Student: The target is a type II toxin-antitoxin system RelE/ParE family toxin from Bacillaceae.

Target sequence: MEIKSNNDYEVIWIDRARIKLAEMSKFNIDPNLVFRRSLSLLSKDPKKVAYDLVNTDNDVGYEFNGYYWILINNVIVIYEVLDNENKVLVDASFFANTAWAHYVFWHIEPEDWDDIKF

Starting minibinder: MSAKEYADAVTQALYAAMKNKIPVEELKKRFASALKRYKKGEISKEELVRELKEILEELKRRLSQ

Predicted structure:
Amino acid sequence: MEIKSNNDYEVIWIDRARIKLAEMSKFNIDPNLVFRRSLSLLSKDPKKVAYDLVNTDNDVGYEFNGYYWILINNVIVIYEVLDNENKVLVDASFFANTAWAHYVFWHIEPEDWDDIKF
Amino acid sequence: MSAKEYADAVTQALYAAMKNKIPVEELKKRFASALKRYKKGEISKEELVRELKEILEELKRRLSQ
């Protein structure tokens, strides 16, 4: 019988983040797989597994500055770690190949990215 | 490879570099600058492809270390 540590973080997706994830099925994303992997990856050591903190000067994405993020199967998962409550709160999710991600993480204006499509 | 295919590859390599805590700030700036200069007509599509290829090769070199 497997014995689980009671030090695991509870991973909670807020409603808007989970709805956004479900909508990504239109991009050939399996939302249930991403959700299950987030539970596995973020429950153990959520600060260690993070790719980085969100840090942007742009009005777009500024509300998430200081939150952690990770990439799971082409989905950006933005979360905070509530150590006093032993919880991870997933606040937002985005498909990785979006104008939002290019602008927030790489500082590429949407029109510059769109120009190379052709 | 097309310019779009190279840009997609650079983006994926940047995500991998960030996962592995590899410093990429100069490469991010070169990437954004190349796209902007191409948009402004300051470099040709061939020059853009060359710059993107160079950025990708450097990212791959850092990732292999």

All structures and binding outcomes here are computed, not measured.

If you tried M18I+K45R in the binder, what outcome would you anticipate?

Tutor: A decline in predicted binding, so the starting design remains the incumbent. In helix 1, branched I18 keeps methionine's contacts with target W69 and W106 but trades D52 for Y51. In helix 3, R45 only grazes target F118, where lysine had no steady partner. These contacts don't clearly explain the decline.

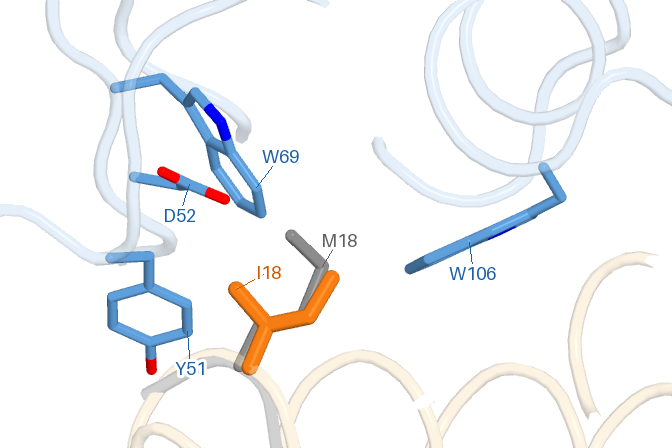
M18I beside target Y51, D52, W69 and W106, with the old side chain gray, the new one orange and target residues blue. Dashes in these pictures mark polar contacts in a single prediction; the discussion ignores those that don't recur across predictions.

Student: Could L14F+K28A give the binder a tighter hold?

Tutor: No, a far looser predicted hold, with no reliable pose. Binder L14 in helix 1 and K28 in helix 2 both rest against target W106. Phenylalanine may crowd that tryptophan, while alanine may leave it uncovered.

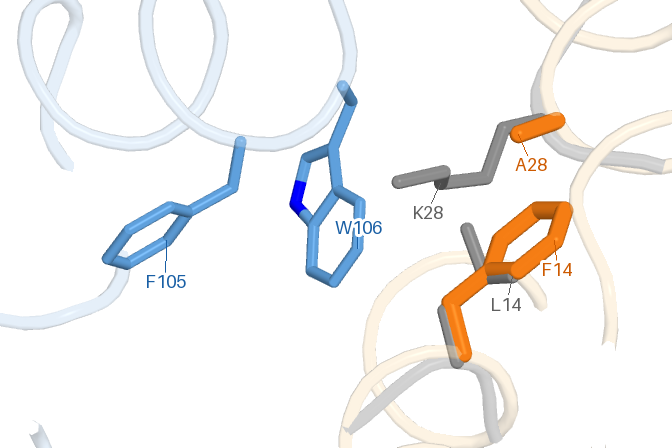
L14F+K28A laid onto the earlier pose, near target F105 and W106.

Student: Should I prioritize Y15N+K21R?

Tutor: No, expected binding falls sharply, and no convincing complex emerges. Binder Y15 nestles among target W69, L71, A96, F105 and W106 and hydrogen-bonds to A96's backbone. Small, polar asparagine probably cannot fill that space. Arginine might also disturb the hydrogen bonds from binder loop residue K21 to the backbone of target A50 and Y51.

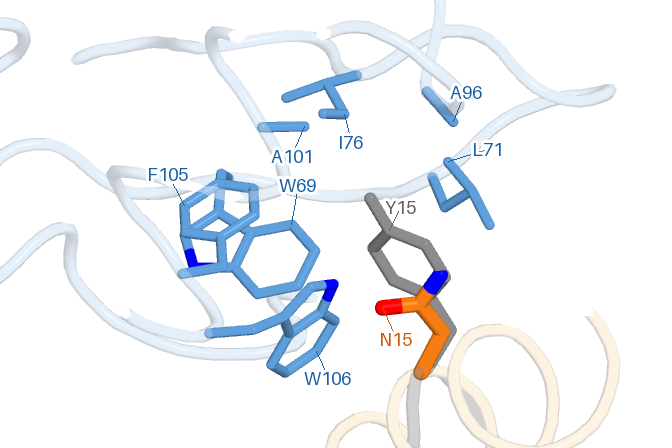
Y15N laid onto the earlier pose, among target W69, L71, A96, F105 and W106.

Student: What would you expect from D8N+T11Y?

Tutor: A large predicted decline, with the binder's placement uncertain. In helix 1, D8 only brushes target N97 and W113, while T11 sits against target W106. Tyrosine may be too bulky there, though the edits aren't separated.

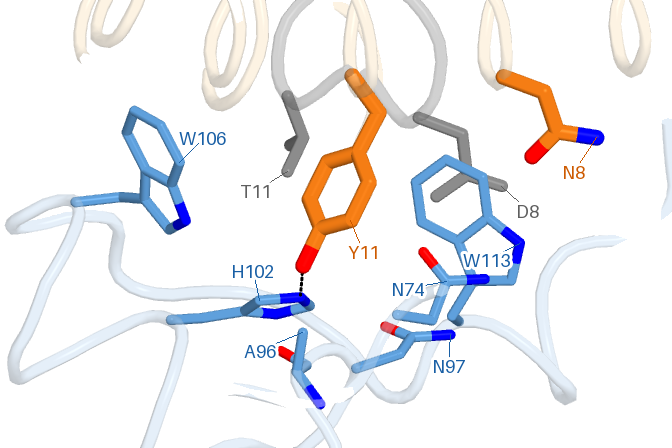
D8N+T11Y near target N97, H102, W106 and W113.

Student: Could D8V+K19I tighten the hold?

Tutor: No, the modelled hold is much looser, without a dependable pose. Binder K19 originally lies against target Y51. Both edits replace charges with greasy, beta-branched side chains, which may suit helix 1 poorly.

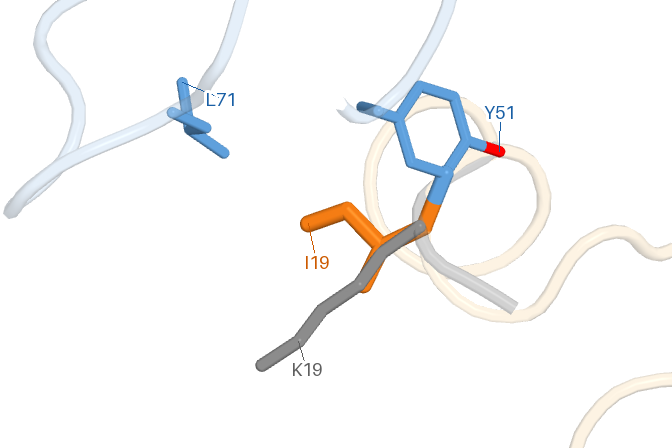
K19I beside target Y51 and L71.

Student: Is K21M+L35I worth prioritizing?

Tutor: No, predicted binding drops steeply, and the pose is unresolved. Methionine's side chain cannot donate hydrogen bonds to the target backbone as K21 can. In helix 2, isoleucine's different branching may spoil L35's fit against target I108, W113 and I116.

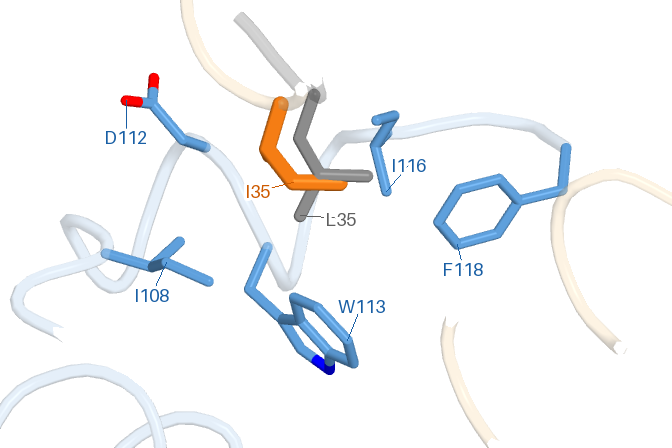
L35I among target I108, D112, W113, I116 and F118.

Student: What do you anticipate for K4Y+K39R?

Tutor: A large decline in computed binding, with no trustworthy placement. Binder K4, early in helix 1, skims target I116 and K117, while K39 in helix 2 forms a salt bridge with target D115. Arginine preserves that charge, so tyrosine is the likelier culprit, but that is an inference.

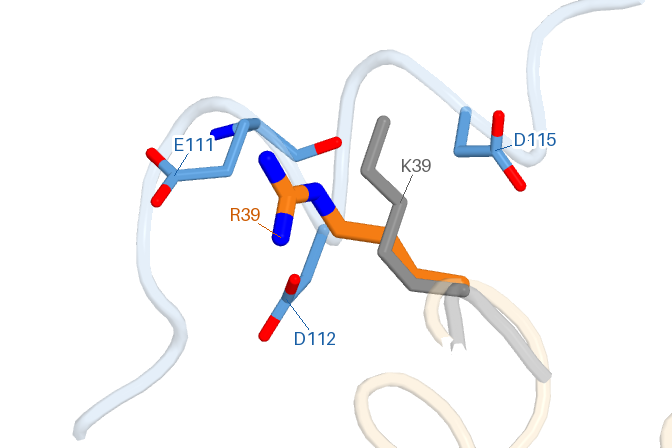
K39R laid onto the earlier pose, beside target E111, D112 and D115.

Student: Might M18F+F31Y grip more tightly?

Tutor: No, the predicted grip is far weaker. Binder F18 meets target Y51 and W69 but loses D52 and W106. In helix 2, Y31 keeps target I108 and exchanges W113 for W106. Binder A7 also loses target W113, and K39 its salt bridge, suggesting that the added bulk unsettles the wider interface.

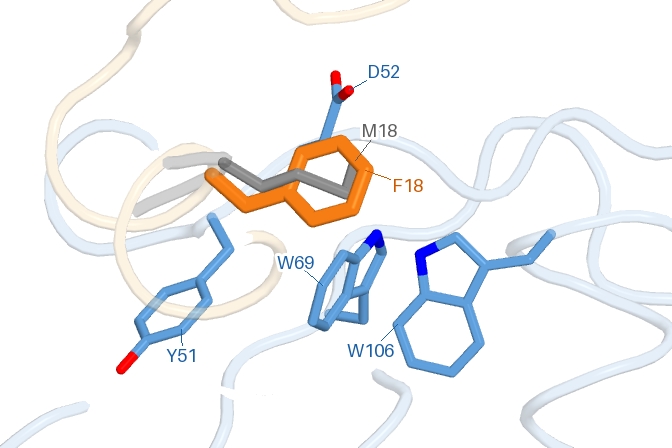
M18F beside target Y51, D52, W69 and W106.

Student: Should I put A7M+M18I high on my list?

Tutor: Yes, predicted binding rises, and this variant becomes the incumbent. In helix 1, M7 keeps alanine's contact with target W113 and extends to I116. Binder I18 again trades target D52 for Y51. Elsewhere, binder K28 gains a hydrogen bond to target F105's backbone, and binder L48 meets target I116. Since M18I also appears in a losing variant, methionine's hydrophobic reach is a plausible explanation, though neither edit is isolated.

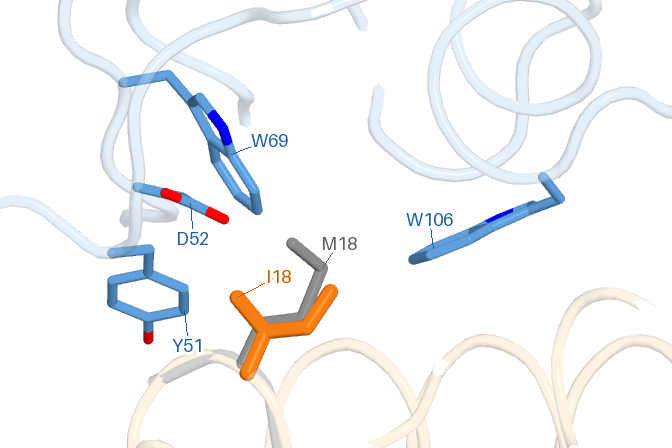
M18I among target Y51, D52, W69 and W106.

Student: What would adding K39R+K45R do?

Tutor: It improves predicted binding, and both edits join the incumbent. Binder R39 lies along target E111, D112 and D115, moving the salt bridge from D115 to D112. Binder R45 hydrogen-bonds to target F118's backbone, where K45 had been reaching K117's. Arginine's long reach and broad charged tip may suit the acidic patch and chain end. Both edits appear in earlier losing variants, so their company seems to matter.

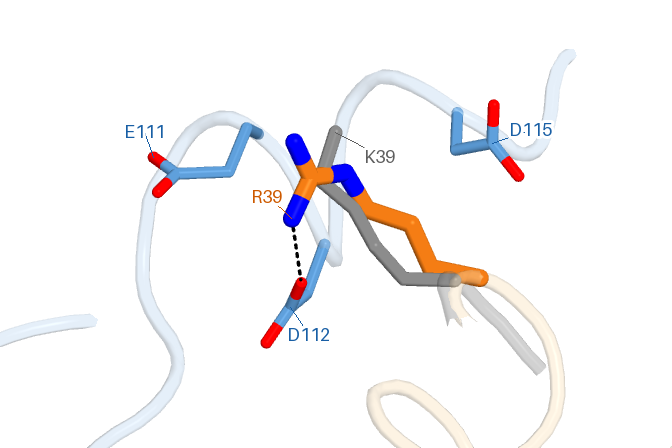
K39R beside target E111, D112 and D115.

Student: Could K28R+L48N strengthen the hold?

Tutor: No, the expected hold is far looser, with no credible pose. Arginine may disrupt K28's fit against target F105 and W106. In helix 3, asparagine puts a polar group where leucine covered target I116, probably a poor match.

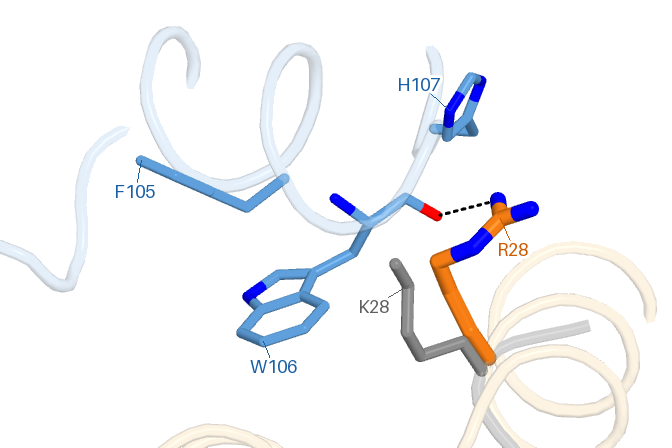
K28R near target F105, W106 and H107.

Student: Does K4I+R39N deserve priority?

Tutor: No, computed binding falls heavily, and the pose is uncertain. In the incumbent, K4 lies against target K117 and F118, with a backbone-to-backbone hydrogen bond to F118. Isoleucine may disturb this, while short, neutral N39 cannot keep the salt bridge to target D112.

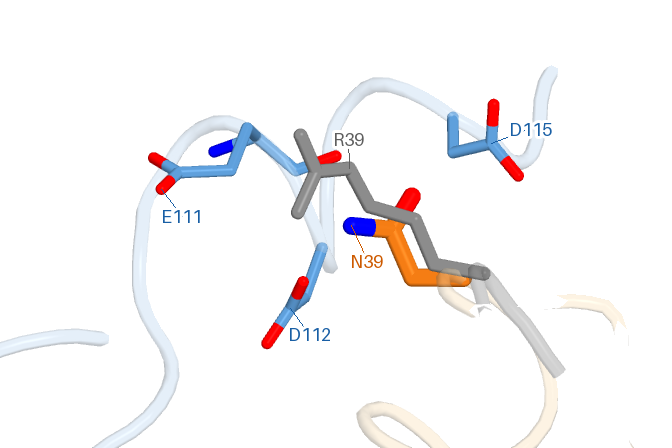
R39N laid onto the earlier pose, beside target E111, D112 and D115.

Student: How would you expect D8R+L14S to fare?

Tutor: Much worse in prediction, without a settled pose. The incumbent's D8 hydrogen-bonds to target N97, and arginine changes both its charge and its length. Serine meanwhile removes the hydrophobic bulk that L14 sets against target W106. Either could be responsible.

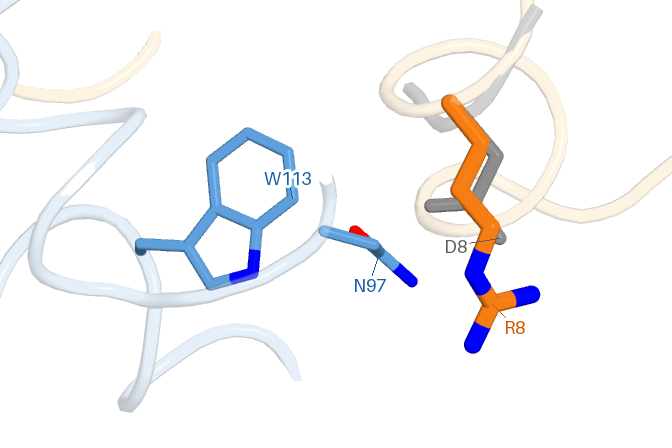
D8R near target N97 and W113.

Student: Could D8K+R39K hold more firmly?

Tutor: No, the modelled hold is much weaker. Binder K8 loses the hydrogen bond to target N97, and K39 returns the salt bridge from target D112 to D115. Hydrogen bonds from binder Q12 and K28 to target N74 and F105, respectively, also disappear. Reversing the charge at position 8 may compound the loss of arginine.

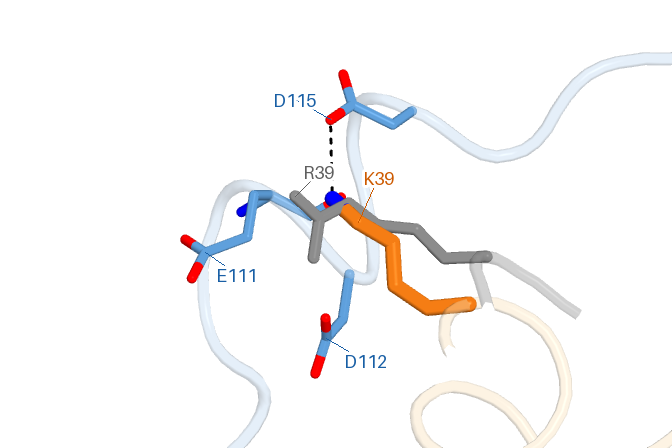
R39K beside target E111, D112 and D115.

Student: Should I favor T11H+Y38V?

Tutor: No, predicted binding falls sharply, leaving no reliable arrangement. Histidine, like tyrosine earlier, may crowd the spot where T11 meets target W106. In helix 2, valine may be too short to replace Y38's ring against target I116.

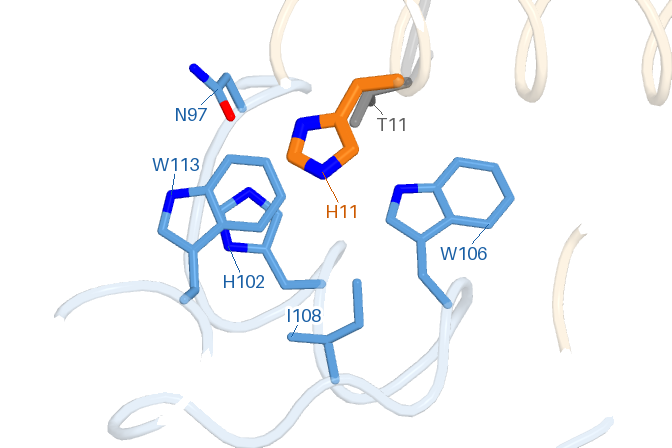
T11H laid onto the earlier pose, near target N97, H102, W106, I108 and W113.

Student: What outcome do you foresee for K19P+R39Q?

Tutor: A large predicted decline, with a shifted pose. Binder P19 still touches target Y51, but binder I18 and K21 lose their contacts with it, perhaps because proline distorts helix 1. Neutral Q39 leaves the acidic patch for target I116, and binder M7 slides from target I116 to F118.

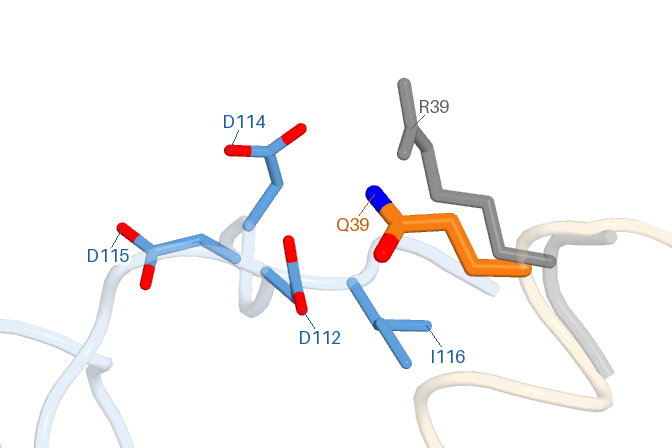
R39Q with the old binder laid onto the new pose, near target D112, D114, D115 and I116.

Student: Could D8N+Y38F give a tighter hold?

Tutor: No, the predicted hold stays similar, so the incumbent stands. Binder N8 keeps the hydrogen bond to target N97, and F38 still covers target I116. This suggests that neither aspartate's charge nor tyrosine's hydroxyl is essential. It also casts suspicion on T11Y in the earlier D8N variant, although the background differs.

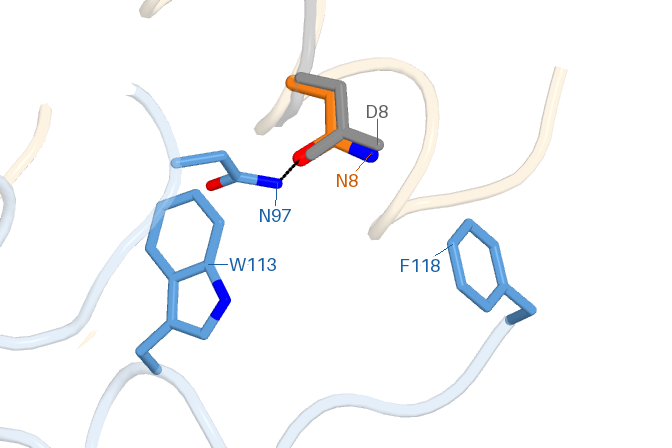
D8N near target N97, W113 and F118.

Student: Which design is best overall?

Tutor: The one carrying A7M+M18I+K39R+K45R, which is predicted to bind far better than the start, with a confidently modelled interface.

Its sequence is: MSAKEYMDAVTQALYAAIKNKIPVEELKKRFASALKRYRKGEISREELVRELKEILEELKRRLSQ

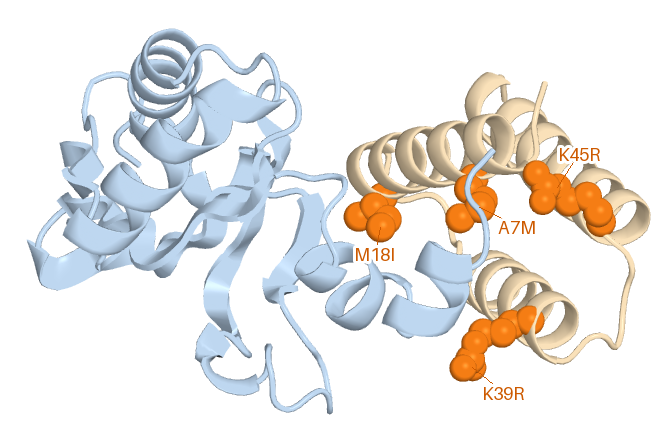
The final complex, with the target pale blue, the binder pale orange and side chains that differ from the start as orange spheres.

Student: What does this target want from a binder?

Tutor: The predictions favor a closely fitted hydrophobic face. On binder helix 1, Y15 fills the site around target W69, F105 and W106, supported by compact T11 and aliphatic L14 and I18, while flexible M7 reaches target W113 and I116. Binder F31, L35, L48 and an aromatic ring at 38 cover the target patch formed by I108, W113 and I116.

Around that face, they favor polar partners: binder aspartate or asparagine at 8 for target N97, binder K21, K28 and R45 for the target's backbone, and positively charged K36 and R39 for its acidic stretch around D112.

They disfavor variants with rings at binder 11, 14 or 18, small polar residues at 14, 15 or 48, positive charge at 8, neutral residues at 39, or proline in helix 1. Because the edits come in pairs, each single-position preference remains an inference.